# Nanobody design against a Streptomyces DUF6233 domain-containing protein

Target sequence: MNDSSTSRLDMLHFARRIAVQQVEQIDRWIAAEERRETGQAREAASRPPDPDWLIEMGLGGRDPVYVHIGGCHMAGKRSRGVDRDQALRAVTEGIDACPHCRPDTELRVLD

Starting nanobody, numbered sequentially: EVQLQESGGGLVQAGGSLRLSCAASGRTSVIYRAGWFRQAPGKEREFVAEIIFRRGRAYYADSVKGRFTISRDNAKNTVYLQMNSLKPEDTAVYYCAATFRWDGGTLYWGQGTQVTVSS

All structures and rankings here are computed predictions, and none was tested experimentally.

## The binder's CDR1 and CDR2 surface

Design 1 made the edits Y32F/Y59N, in CDR1 and CDR2. The starting nanobody, the first incumbent, had no reliable pose, so none of its residues had assignable contacts. The design ranked about level with it and was not kept. Binder Phe32 lay against target Tyr66, Met74 and Pro99, and binder Asn59 against target Asp63, but these contacts brought no advantage.

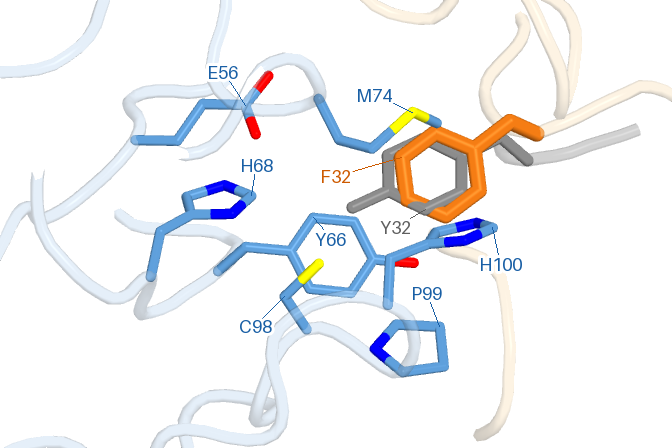
Y32F near target Tyr66, Met74 and Pro99, with the old side chain gray, the new one orange and target residues blue. Dashes in these pictures mark polar contacts in a single prediction; the text counts only contacts that most of the models share.

Design 2, E50V/R55Y, replaced two charged CDR2 residues with a small hydrophobe and an aromatic. It underperformed in silico. Neither new residue could be placed reliably, leaving the cause unclear.

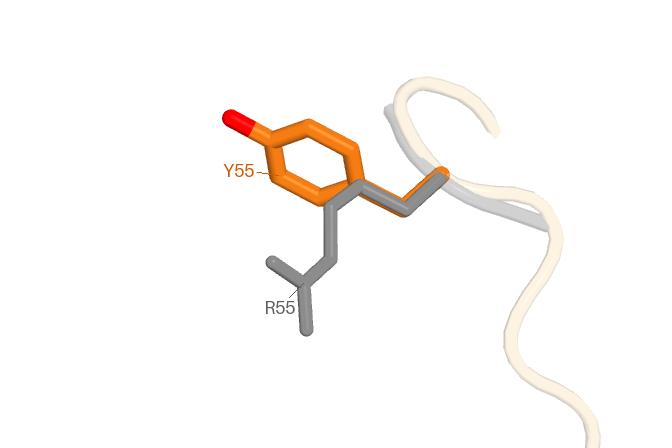
R55Y, with the old binder laid onto the new pose and no target residue close enough to draw.

Design 3 put one edit in each CDR, Y32L/E50Q/G104I, and ranked below the incumbent. It gave up a ring, a negative charge and a flexible glycine, but the pose was too uncertain to say which mattered.

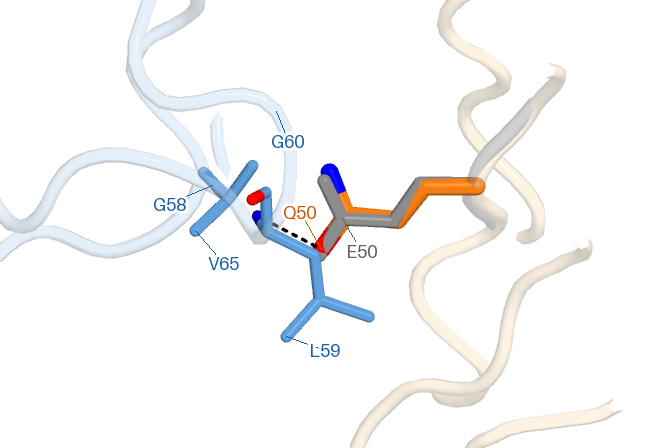
E50Q near target Gly58, Leu59, Gly60 and Val65, with the old binder overlaid on the new pose.

In design 4, G35R/I52P introduced a long cationic side chain in CDR1 and a proline in CDR2. The ranking fell, and no dependable pose emerged. Either edit could have strained the nanobody's fold, though that is conjecture.

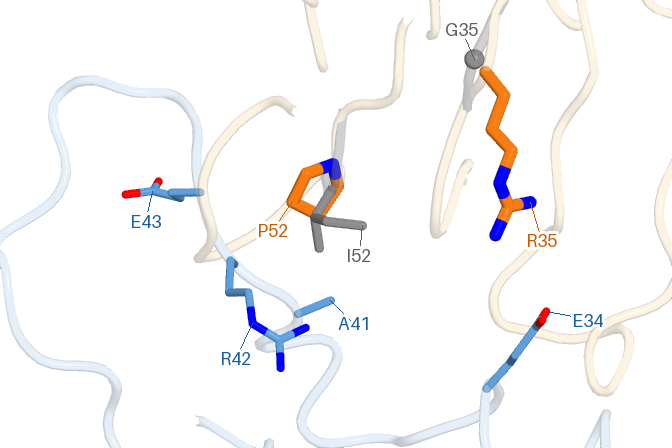
G35R/I52P near target Glu34, Ala41, Arg42 and Glu43, with the old binder overlaid on the new pose.

Design 5 combined two CDR2 edits with a new CDR3 acid, I52F/Y59L/L107E. It ranked lower than the incumbent, with no trustworthy contacts to explain why.

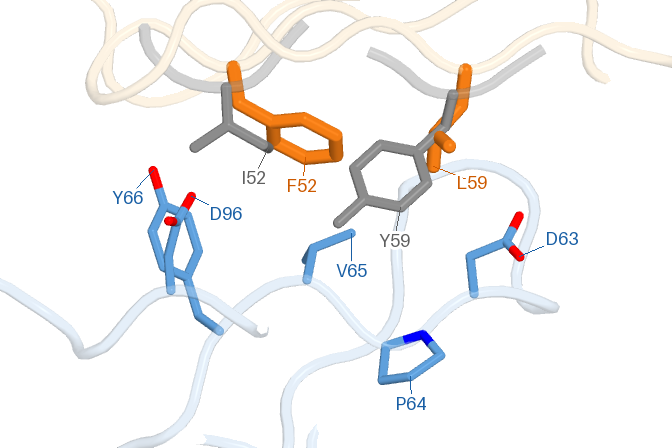
I52F/Y59L near target Asp63, Val65, Tyr66 and Asp96.

Design 6, E50P/R55S/R57L, removed three charges from CDR2. The incumbent outperformed it in silico. Its placement was unresolved, and any effect of the proline could not be separated from the loss of charge.

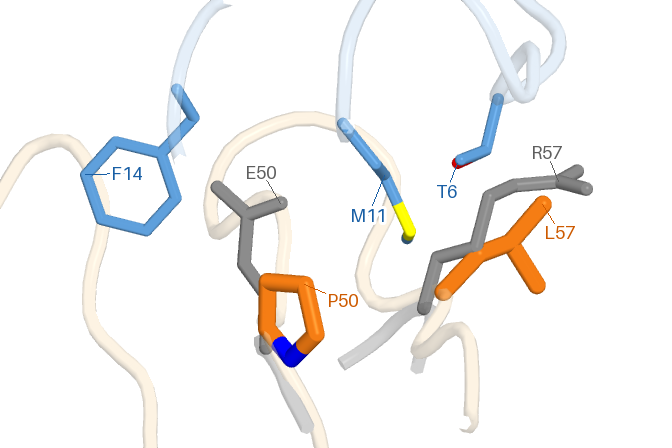
E50P/R57L near target Thr6, Met11 and Phe14, with the old binder overlaid on the new pose.

## The binder's CDR3 and the tip of CDR2

Design 7 exchanged a CDR3 glycine for a large aromatic, G105Y. The ranking was essentially unchanged, and the incumbent stayed. Binder Tyr105 only grazed target His73, probably burying too little surface to matter.

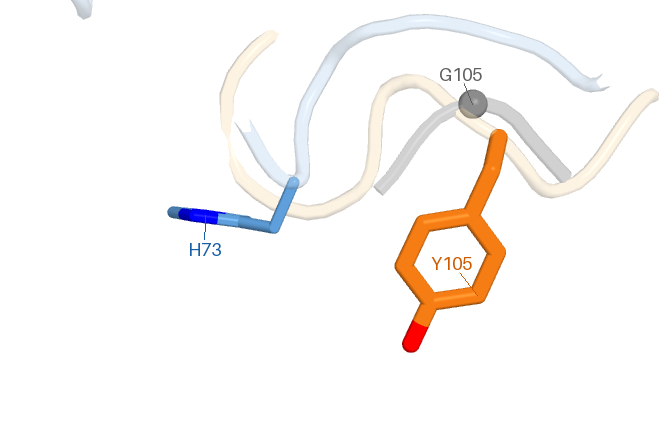
G105Y beside target His73.

Design 8, R54L/F100L, put leucines in place of a CDR2 arginine and a CDR3 phenylalanine. It outperformed the starting nanobody in silico and became the incumbent. Binder Leu54 rested against target Asp96, while binder Leu100 just brushed target Met74. Leucine is not an obvious partner for an acid, so these contacts explain little. The smaller side chains may have let the loops settle onto the target, but neither edit was tested alone.

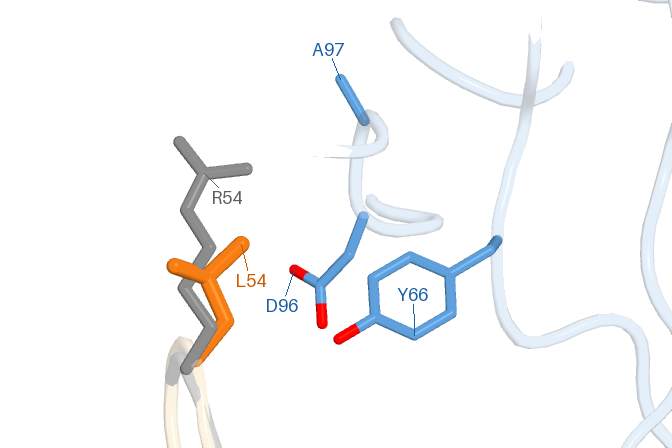
R54L near target Tyr66, Asp96 and Ala97, with the old binder overlaid on the new pose.

## Around target Glu56 and Leu59

Design 9 was R33W, in CDR1. In the incumbent, binder Arg33 formed a salt bridge with target Glu56, hydrogen-bonded to the backbone of target Met57 and lay against target Leu59, although it sat near the like-charged target Arg78. The design ranked lower. Its pose was no longer reliable, plausibly because tryptophan supplies bulk but no positive charge to pair with the glutamate.

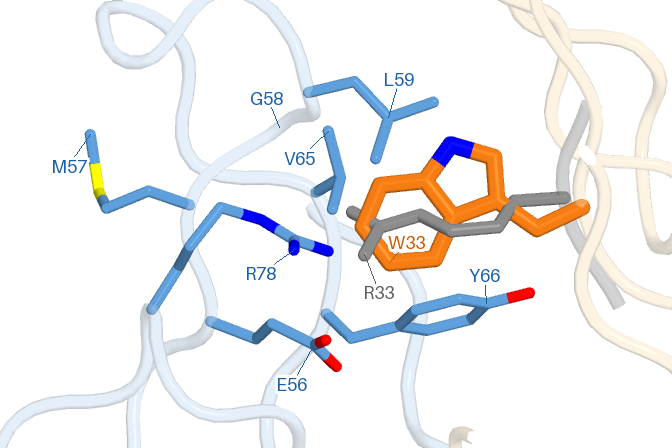
R33W among target Glu56, Met57, Leu59 and Arg78.

Design 10 carried R27K/R33Y/R55F. Binder Arg27 had no steady partner, binder Arg33 paired with target Glu56, and binder Arg55 made a salt bridge to target Asp96 and a hydrogen bond to the backbone of target Gly94. This combination underperformed in silico and could not be placed with confidence. Trading salt bridges for neutral rings is a likely cause, though no single edit can be blamed.

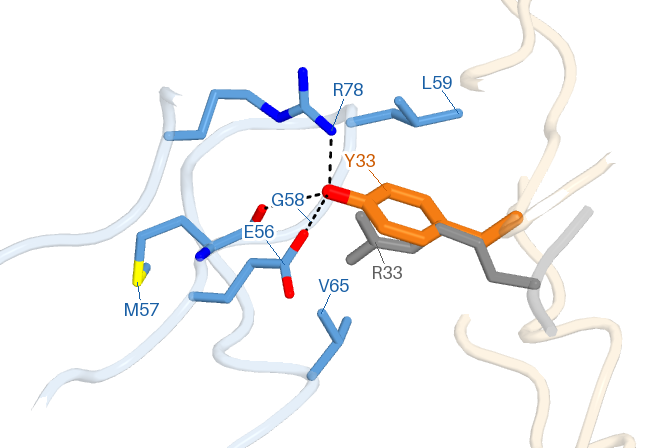
R33Y among target Glu56, Met57, Leu59 and Arg78.

Design 11, L107W, enlarged a CDR3 leucine that sat against target Leu59. It fell below the incumbent and lacked a dependable pose. The indole may have been too large for a spot where two leucines already met.

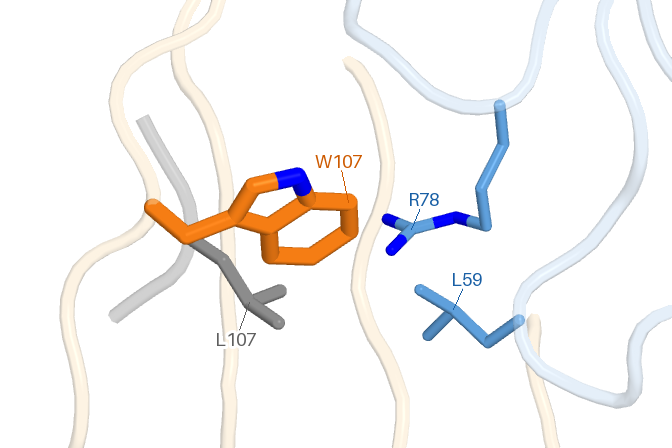
L107W near target Leu59 and Arg78.

## Around target Val65, Tyr66 and Pro99

Design 12 was I52V/R101F. Binder Ile52 contacted target Val65 and Tyr66 on a strand, and binder Arg101 lay along target Pro99 and His100. The pair of edits ranked lower. With the pose uncertain, the small CDR2 trim could not be separated from the more drastic CDR3 swap of charge for a ring.

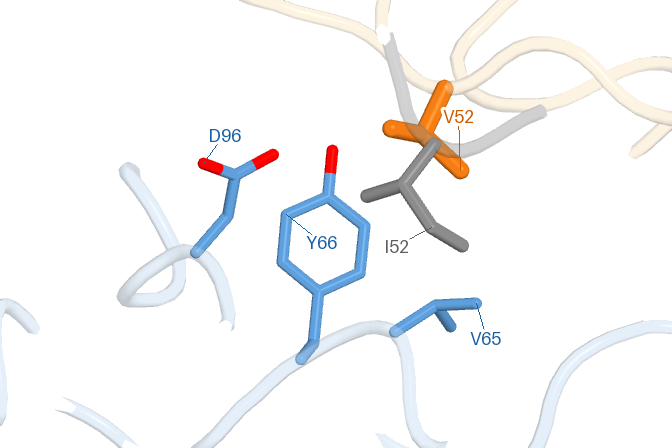
I52V near target Val65, Tyr66 and Asp96.

Design 13, Y32A/I52V, paired the same trim with removal of a CDR1 ring that had leaned on target Tyr66 and Pro99. It ranked higher, and both edits were carried forward. Binder Ala32 scarcely reached target Tyr66, while binder Val52 kept the contacts with target Val65 and Tyr66. Elsewhere, binder Arg33 exchanged its packing against target Leu59 for Val65, binder Leu54 gained target Pro99, and binder Trp102 gained target Met74. Less bulk may have allowed these neighbors to fit more closely. Valine was evidently tolerated in this setting, which cast suspicion on R101F in design 12.

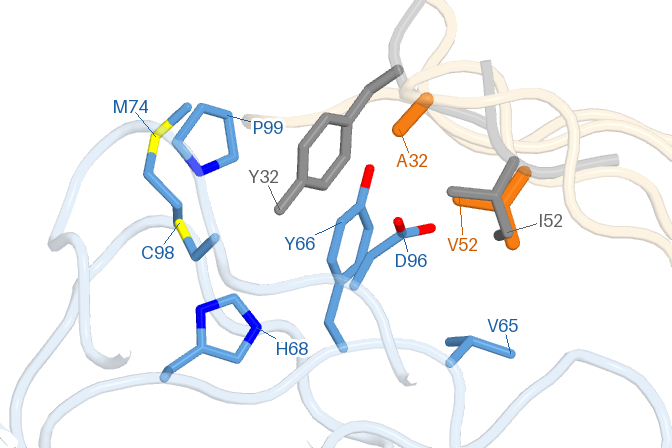
Y32A/I52V near target Val65, Tyr66, Met74 and Pro99.

## From target Leu59 to the Met74–Arg78 loop

Design 14 made the CDR3 edit T99V, where the threonine had only skimmed target Leu59 and Arg78. It outperformed the incumbent in silico and replaced it. Binder Val99 now packed against target Leu59. Valine has nearly the shape of threonine, with a methyl in place of the hydroxyl, so the gain probably came from offering the leucine a nonpolar neighbor.

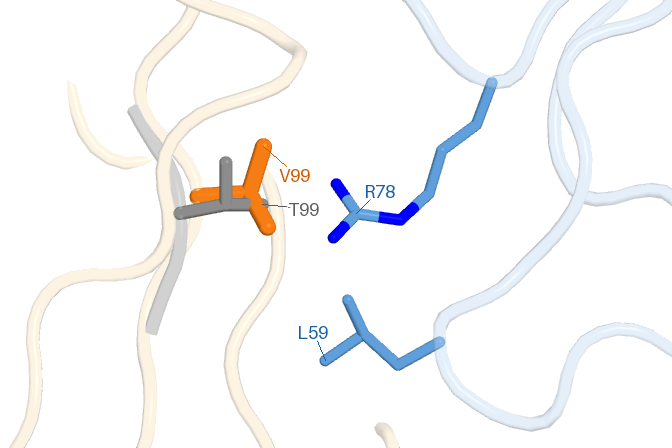
T99V near target Leu59 and Arg78.

Design 15 was R33Q/G105S. Binder Arg33 still held its salt bridge to target Glu56 and lay on target Val65 and Tyr66, while the backbone of binder Gly105 hydrogen-bonded to target Arg78. The ranking dropped. Binder Gln33 made only glancing contacts, whereas binder Ser105 touched target Lys77 and hydrogen-bonded to its backbone. The edits were not separated, but every design that replaced binder Arg33, whether with tryptophan, tyrosine or glutamine, ranked lower. This suggests that the salt bridge outweighed any repulsion from target Arg78.

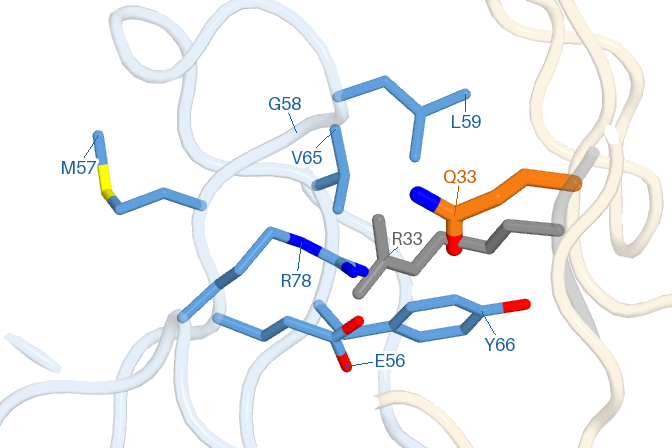
R33Q among target Glu56, Val65, Tyr66 and Arg78.

Design 16 carried R101F alone, at a CDR3 arginine that now rested on target Met74. It ranked far below the incumbent. The pose shifted, with binder Phe101 contacting target Phe14, Ile18, Met74 and Pro99 and its backbone hydrogen-bonding to target Gln21. Binder Val30 picked up target Phe14 and Arg17, and binder Arg33 packed against target Glu56, but binder Val99 lost target Leu59. The ring seems to have drawn the nanobody toward another hydrophobic patch, where the added contacts did not make up for a poorer overall fit.

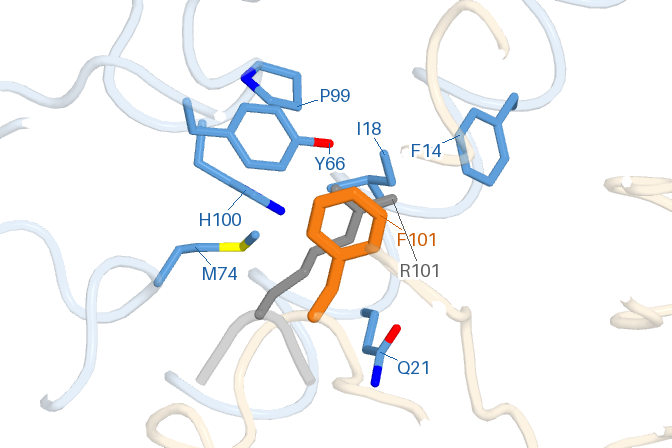
R101F near target Phe14, Ile18, Gln21, Met74 and Pro99, with the old binder overlaid on the new pose.

Design 17 reworked CDR3 with W102D/G104P/G105D. Binder Trp102 had lain against target Met74, and both glycines had hydrogen-bonded through their backbones to target Arg78. The design ranked higher and became the incumbent. Binder Pro104 kept that hydrogen bond and nestled against target Met74, Ala75 and Gly76. Binder Asp105 contacted target Gly76 and Lys77 and hydrogen-bonded to the lysine's backbone. Binder Asp102 hardly reached target Met74, and binder Leu54 lost a contact with target Tyr66. Replacing the glycines may have stiffened CDR3 in a matching shape, and the acids may suit this basic target loop, although neither formed a salt bridge. The gain cannot be assigned to any one edit.

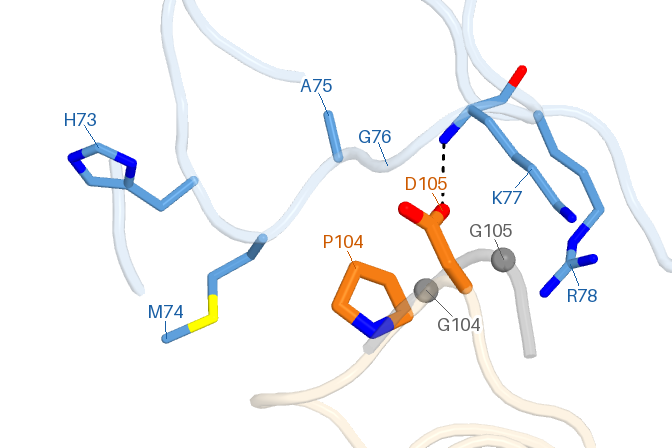
G104P/G105D along the target loop from His73 to Arg78.

## The whole interface

Design 17 was the best overall and ranked far above the starting nanobody, with a confidently predicted interface. It carried Y32A/I52V/R54L/T99V/F100L/W102D/G104P/G105D.

Final sequence: EVQLQESGGGLVQAGGSLRLSCAASGRTSVIARAGWFRQAPGKEREFVAEIVFLRGRAYYADSVKGRFTISRDNAKNTVYLQMNSLKPEDTAVYYCAAVLRDDPDTLYWGQGTQVTVSS

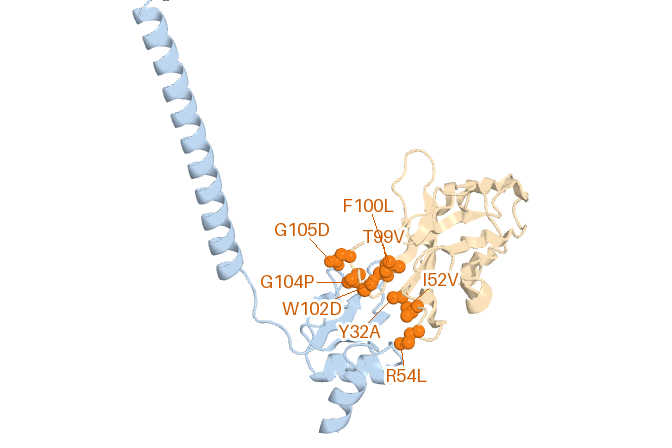
The final complex, with the target pale blue, the binder pale orange and side chains that differ from the start as orange spheres.

The predictions favor a nonpolar center built around target Leu59, Val65 and Tyr66. In the final model, target Leu59 was surrounded by binder Leu107 and the framework residues Phe37 and Phe47, with binder Glu50 hydrogen-bonding to its backbone. Binder Val52 covered target Val65 and Tyr66, binder Tyr59 lay on target Asp63 and Val65, and binder Leu54 reached target Asp96 and Pro99. Valine was preferred to threonine at binder position 99, although it was not among the final contacts, and alanine at position 32 was favored in combination with Val52.

Around that center, the predictions favor complementary charges. The best-supported pair was binder Arg33 with target Glu56. Binder Arg55 also paired with target Asp96, binder Asp62 paired with target Arg62, and binder Arg57 hydrogen-bonded to the backbone of target Gly94, though none of these was tested alone. In CDR3, the favored arrangement had binder Pro104 and Asp105 following the target's Met74–Arg78 loop.

The predictions argue against neutral replacements for binder Arg33, tryptophan at binder position 107 and especially phenylalanine at binder position 101. No design that introduced a new aromatic residue ranked higher, so they favor compact side chains and preserved salt bridges over added bulk.